A minibinder for ribosomal protein uL24

Our binder covers a surface of uL24, a large ribosomal subunit protein from Cytomitobacter, made of an exposed strand edge and the charged and hydrophobic side chains around it. Every structure here is modelled, and every effect on binding comes from calculation rather than experiment.

Target sequence: MNAINLRIKMGDVVIITNGKDKGASGKISLIDKKNMRVIVEGLNMQTMHQKPTNTAQGGIIKREKSMHVSNVAHIENGKPSKTKYVFKNDKKVLVFRKSEKEVRS

Starting binder, 75 residues: EPARGEIEMLAASPELAKARLRAGRDLIKELAKDGPVLLKIIDDKGKVSESVFTVKKDDTIEFTFEGQKYTVSLN

Folding the sequences together gives this model.
């Protein structure tokens, strides 16, 4: 049984922590909750060649490719920031560890 | 048949939803090997369209957006 809870949610702004796009940030546009993968808008672009057809000329296209959530972090003040859950009025709320500001307000 | 996988996405139009499904092609095809996949599309007003899909042999899927059915090719 996998009990891993995703801290990210649809629409969160995240920063890439590994790979060729390290340091870039963007908004989460797609989440695969089973495999813990996300697509970040405009990042992790993959170049593909589209084959010509009888009615369309081929060419080069770019598509966003998914990445594992371990490669993204929540962003505060342009930097990856650690988060924690705190309880407010018996509800779990995700906050940044240093500022204790809510990640989603 | 109950869905084993779940995908959430932001899309304000069926055209954007199709584009994002194409972007997730490899992920979606792998996920769908385990059975049907629940799709939640969240628009810019916070409305959610839910559907359950499989990937057909021609690499197409059917999904629902705001009560209407759409088909997209993952190629």
């Amino acid at each position: 049984m996998n009990a891993i809870n995703l801290r990210i949610k649809m629409g969160d702004v995240v920063i890439i922590t590994n790979g060729k796009d390290k340091g870039a940030s963007g908004k989460i546009s797609l989440i695969d909750k089973k495999n813990m993968r996300v697509i970040v808008e405009g990042l992790n672009m993959q170049t593909m060649h589209q084959k010509p057809t009888n009615t369309a000329q081929g060419g080069i296209i770019k598509r966003e490719k998914s990445m594992h959530v371990s490669n993204v972090a929540h962003i505060e003040n342009g930097k990856p920031s650690k988060t924690k859950y705190v309880f407010k009025n018996d509800k779990k709320v995700l906050v940044f560890r240093k500022s204790e500001k809510e990640v989603r307000s | 048949e109950p869905a084993r996988g779940e995908i959430e996405m932001l899309a304000a139009s069926p055209e954007l939803a199709k584009a994002r499904l194409r972007a997730g092609r490899d992920l979606i095809k792998e996920l769908a090997k385990d059975g049907p996949v629940l799709l939640k599309i969240i628009d810019d007003k916070g409305k959610v369209s839910e559907s359950v899909f499989t990937v057909k042999k021609d690499d197409t899927i059917e999904f629902t957006f705001e009560g209407q059915k759409y088909t997209v090719s993952l190629n």

The binder's first strand pairs with the target's backbone at S29, I31 and K33, while its first helix lies alongside, reaching target D32, R37 and E41. We compare each variant with the template, meaning the best design so far.

Variant 1. We begin with E1→Q/L31→N. E1 has no steady target contact, while helix residue L31 rests against target D32 and K34. Predicted binding is stronger, and this becomes the template. N31 hydrogen-bonds to D32, makes a backbone hydrogen bond with K34 and still packs there; Q1 stays free. An amide plausibly suits these charged neighbours, though the two replacements are not separated.

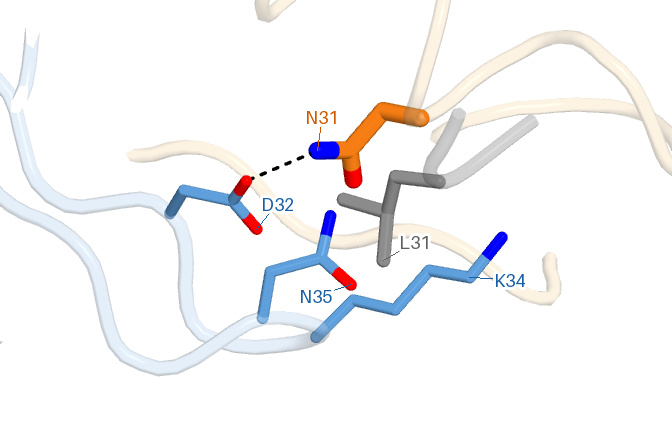
L31→N beside target D32, K34 and N35, with the old side chain gray, the new one orange and target residues blue. Only one of the repeated predictions is pictured each time, with dashes for its possible hydrogen bonds; the text goes by what most predictions agree on, which may be fewer bonds.

Variant 2. R22→N replaces a helix arginine that only grazes target R63. Predicted affinity is essentially unchanged, so we keep the template. N22 finds no steady partner, suggesting that this side chain contributes little.

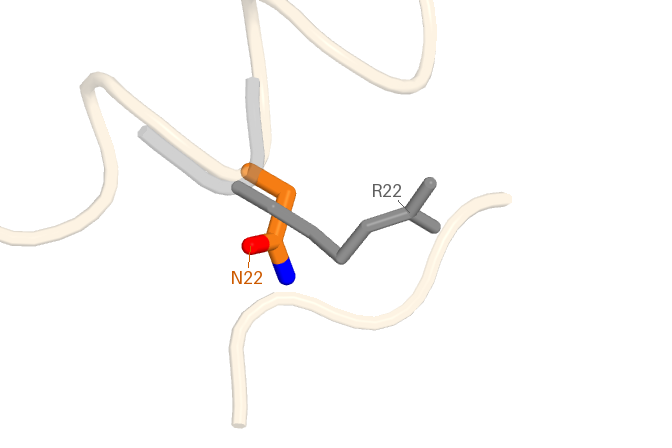
R22→N, with no target residue near enough to draw.

Variant 3. K47→N alters a third-strand residue with no lasting target contact. The variant ranks about level and is set aside. The asparagine makes no steady contact either.

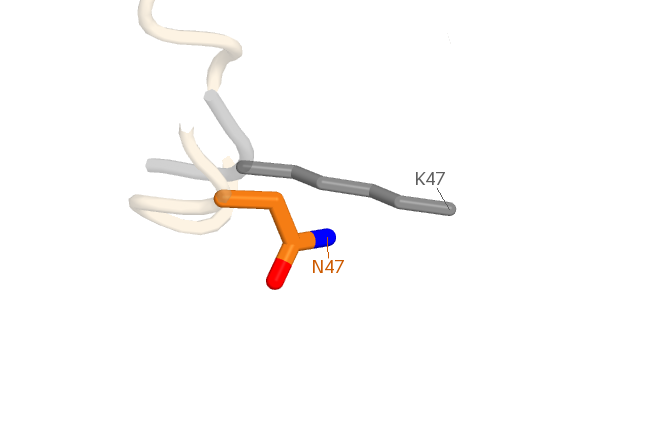
K47→N, with no target residue in drawing range.

Variant 4. Next comes R20→L/N75→Q. Helix residue R20 packs against target S29 and forms a salt bridge with E41; terminal N75 brushes target R63. Predicted binding is weaker. L20 still meets S29 but cannot pair with E41, and Q75 has no steady contact. The missing charge is a likely cause, although both replacements could contribute.

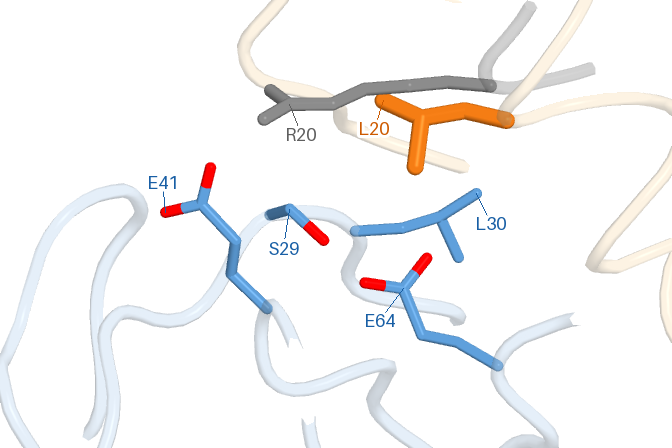
R20→L near target S29, L30, E41 and E64.

Variant 5. D26→W/N31→H changes two helix positions. D26 has no steady partner, whereas N31 hydrogen-bonds with target D32 and K34. This variant ranks far lower. The model cannot place it reliably, so we cannot read its contacts or say which ring is responsible.

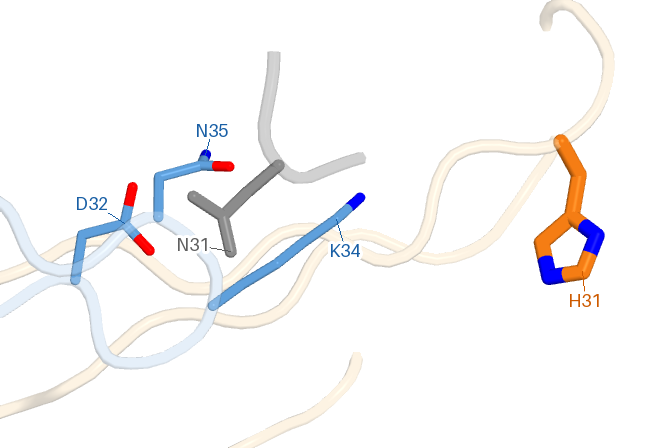
N31→H, laid onto the template's pose, near target D32, K34 and N35.

Variant 6. E6→F acts on the first strand, where E6 packs against target K33 and shares a backbone hydrogen bond with it. Predicted affinity decreases sharply, and no dependable binding pose emerges. Perhaps a bulky, uncharged ring is a poor neighbour for that lysine.

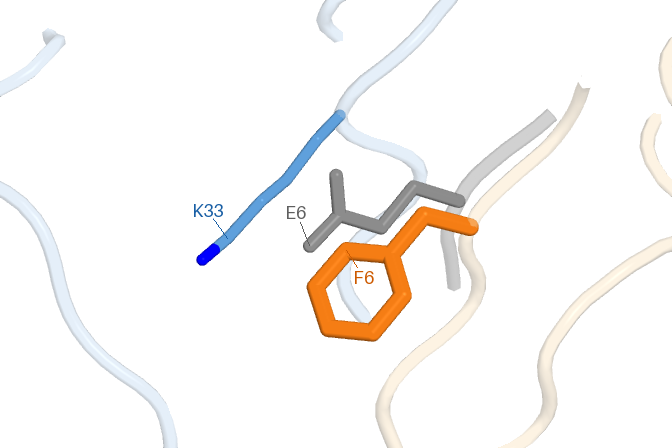
E6→F beside target K33.

Variant 7. Further along the strand we try E8→M. E8 pairs its backbone with target I31, packs against K33 and forms a salt bridge with that lysine. Predicted binding weakens. Methionine keeps the backbone bond and the K33 packing, and adds contact with target M10. Apparently the extra hydrophobic contact does not repay the lost charge pair.

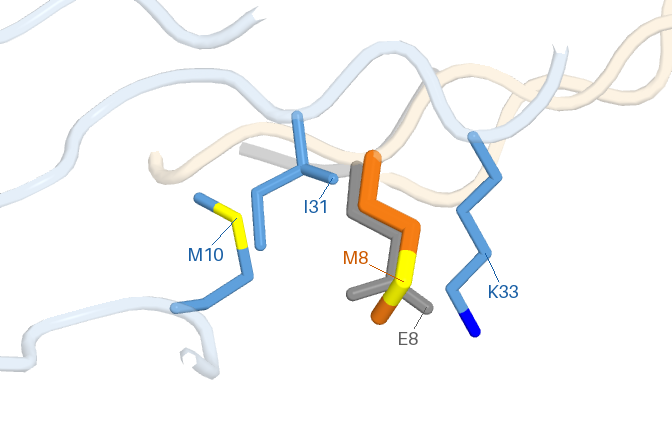
E8→M among target M10, I31 and K33.

Variant 8. E8→N/L10→I changes that same glutamate and a strand leucine, which packs on target M10 and K27 and pairs its backbone with S29. The variant ranks lower. Both backbone bonds survive and both new residues touch target M10, but N8 loses K33 and I10 loses K27. Strand pairing alone seems insufficient, though we cannot divide the cost between them.

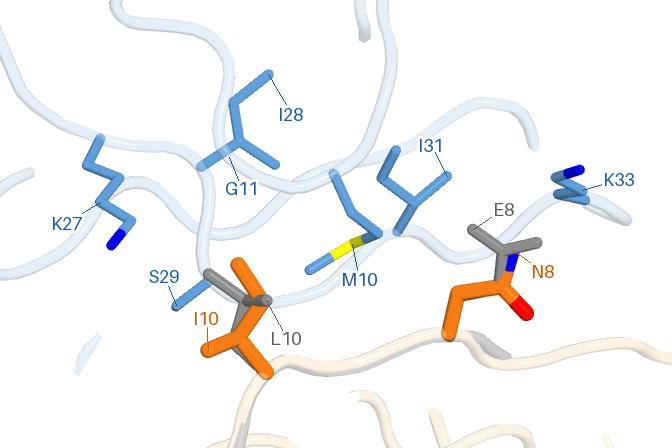
E8→N/L10→I near target M10, K27, S29, I31 and K33.

Variant 9. Consider E6→M/L27→W. E6 lies against target K33, and helix residue L27 sits on target L30 and D32. Predicted binding is much weaker, with no trustworthy pose. Tryptophan may crowd the interface, but replacing E6 was already costly by itself in variant 6.

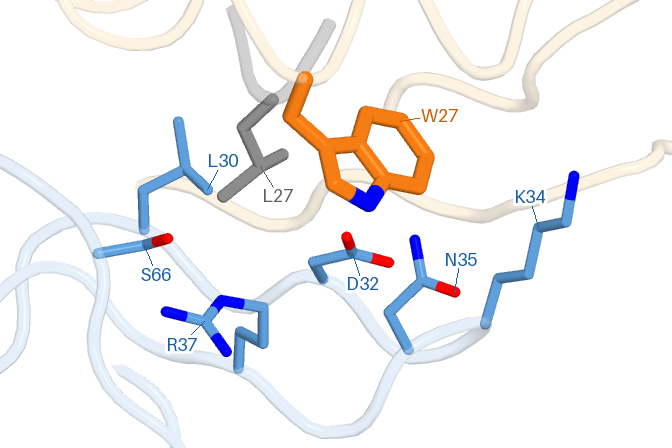
L27→W, laid onto the template's pose, near target L30, D32, R37 and S66.

Variant 10. A23→L enlarges a helix alanine that only skims target R63 and E64. Predicted affinity increases, and we carry this forward as the template. L23 packs against target K62 and E64 and gains a backbone hydrogen bond with E64. Binder L27 shifts from target L30 to R37 and I39, while N31 loses its backbone bond with K34. Leucine probably fills spare room against the carbon-rich stems of those charged side chains.

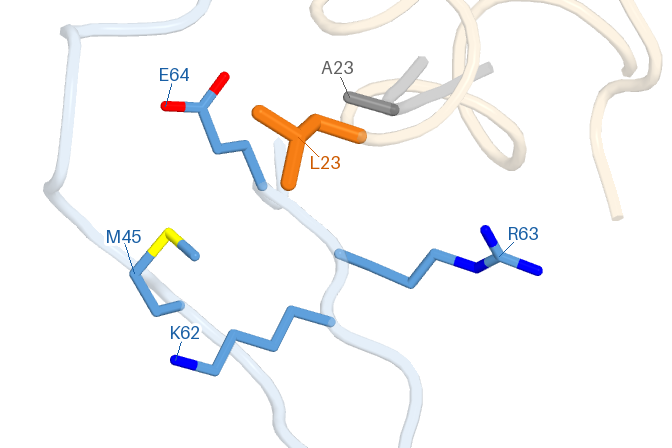
A23→L among target M45, K62, R63 and E64.

Variant 11. Next door, G24→M adds a side chain where glycine scarcely reaches target I39 and E64. Predicted binding holds about steady, and the template stays. M24 packs on target I39 and R63, but binder R20 loses its salt bridge with target E41, and binder L10 leaves target K27. These and other gains and losses may cancel.

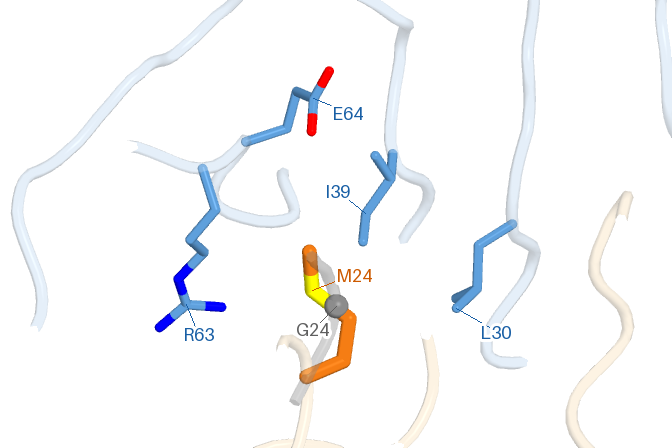
G24→M near target L30, I39, R63 and E64.

Variant 12. R25→E reverses the charge of a helix arginine that packs against target R63, positive beside positive. The variant ranks lower. E25 does form a salt bridge with R63, but binder R22 loses its backbone hydrogen bond to that residue, and binder L27 slips from target R37 toward L30. The way the helix sits may matter more than one charge pair.

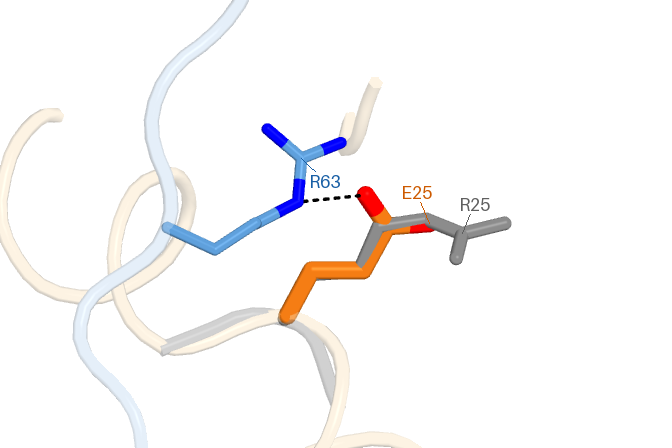
R25→E beside target R63.

Variant 13. In E8→D/L27→Y, we shorten the glutamate paired with target K33 and replace the leucine now nestled among target D32, R37, I39 and S66. Predicted affinity decreases greatly. D8 keeps the salt bridge but no longer packs on K33. Y27 hydrogen-bonds to D32 and touches L30, yet loses R37 and I39. Poorer packing at either position could explain the result.

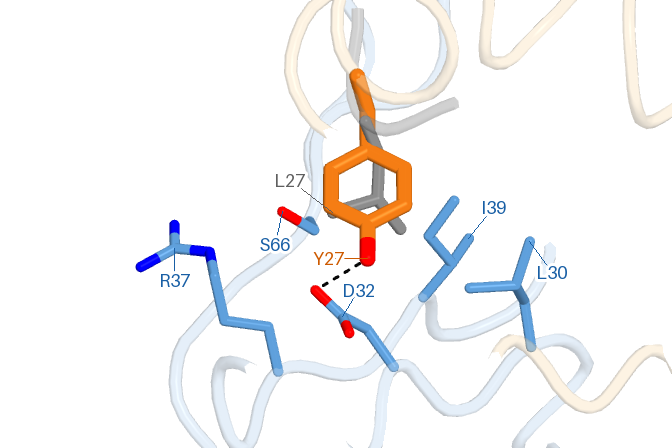
L27→Y among target L30, D32, R37, I39 and S66.

Variant 14. R20→Q changes only the arginine that packs on and hydrogen-bonds to target S29 while pairing with E41. Predicted binding is far weaker. Glutamine keeps the hydrogen bond but loses the packing and salt bridge, and binder L23 loses its backbone bond with target E64. Arginine's reach and charge probably help seat the helix, although variant 11 tolerates losing the bridge.

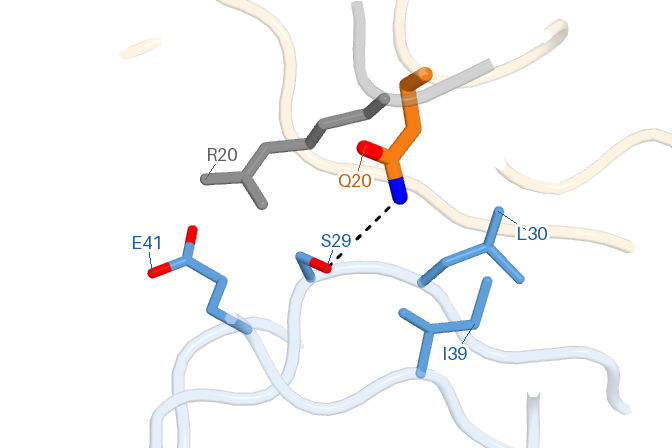
R20→Q near target S29, L30, I39 and E41.

Variant 15. R4→L/E30→H alters the fringe: loop residue R4 grazes target K34, and helix residue E30 grazes K34 and N35. The ranking hardly moves, and we retain the template. Both new side chains remain marginal contacts, which probably explains the tolerance.

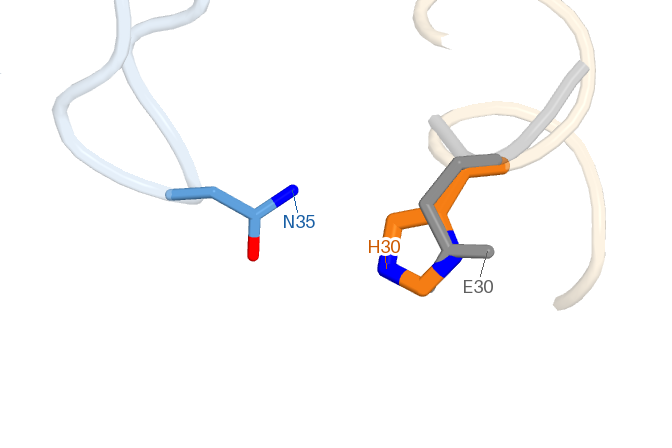
E30→H beside target N35.

Variant 16. Q1→E/N31→L restores two starting residues. Q1 has no steady contact; N31 hydrogen-bonds to target D32 and packs on K34. Predicted affinity decreases. L31 touches both but cannot make that hydrogen bond, and binder R22 loses its backbone bond to target R63. This supports a polar residue at 31, though position 1 again changes with it.

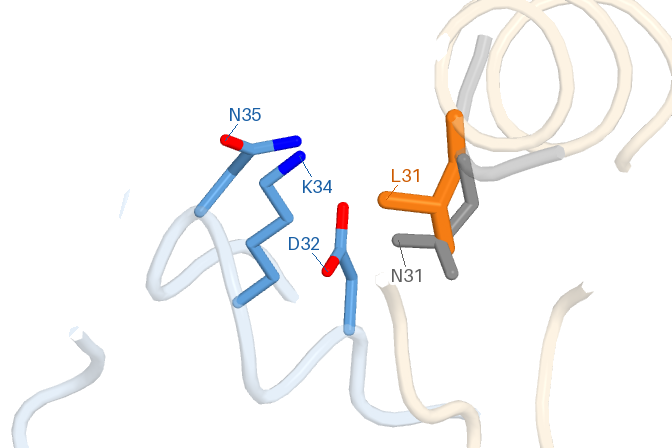
N31→L near target D32, K34 and N35.

Variant 17. R25→N puts a neutral amide in place of the arginine lying against target R63. Predicted binding is weaker. N25 hydrogen-bonds to R63, and binder D26 gains a salt bridge with it. Yet, as with glutamate, binder R22 loses its backbone bond and L27 leaves target R37. Arginine's long side chain may hold this arrangement together despite the like charges.

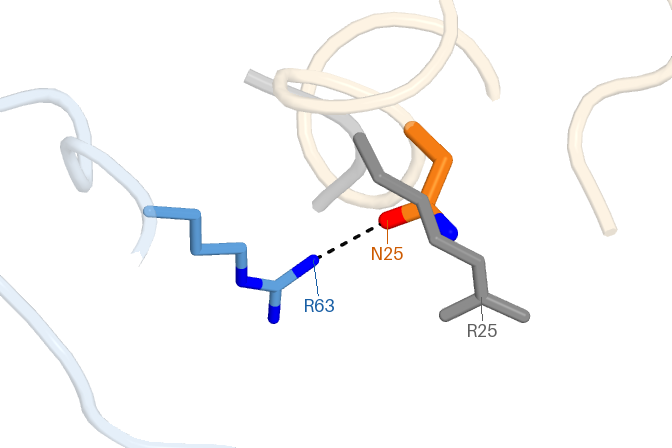
R25→N beside target R63.

Variant 18. E8→D/R20→H replaces the binder's salt-bridge partners for target K33 and E41. The variant ranks much lower, and its pose is too uncertain to interpret. Both side chains are shorter and histidine is mostly uncharged, so either could be responsible.

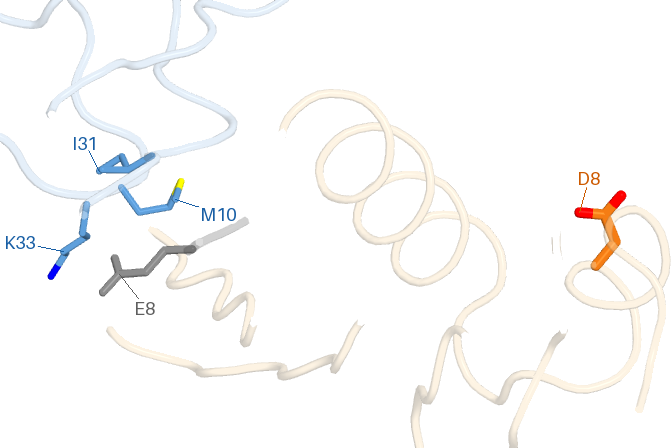
E8→D, laid onto the template's pose, near target M10, I31 and K33.

The best design overall is variant 10, carrying E1→Q/A23→L/L31→N. It ranks far higher than the start, and its interface is predicted with confidence.

Final binder: QPARGEIEMLAASPELAKARLRLGRDLIKENAKDGPVLLKIIDDKGKVSESVFTVKKDDTIEFTFEGQKYTVSLN

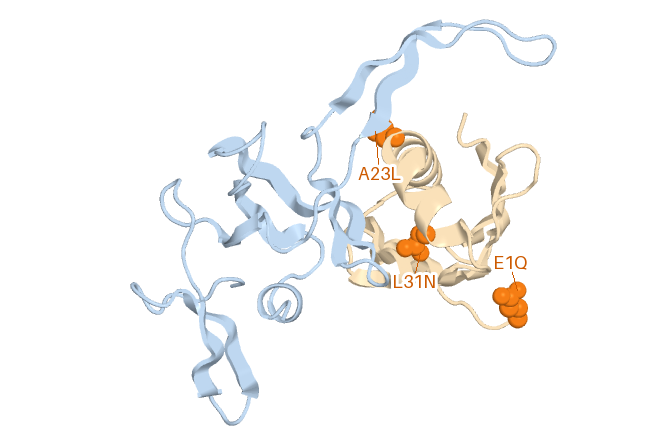
The final complex, with the target pale blue, the binder pale orange and side chains that differ from the start as orange spheres.

So what does this target want? The predictions favor a binder strand paired with target S29, I31 and K33, with glutamates at binder positions 6 and 8 beside K33 and leucine at 10 against target M10 and K27. On the helix, they favor arginine at 20 reaching target S29 and E41, leucine at 23 against K62 and E64, and arginine at 25 lying on R63. They also favor leucine at 27 among target D32, R37, I39 and S66, and asparagine at 31 bonding to D32, although positions 10, 27 and 31 are only tested alongside other replacements.

The predictions argue against removing the charges at binder positions 6, 8 and 20, against a ring at 6, and more tentatively against rings at 27 and 31. They also caution against replacing R25 merely to relieve a charge clash, since a new local bond can come at the expense of contacts elsewhere along the helix.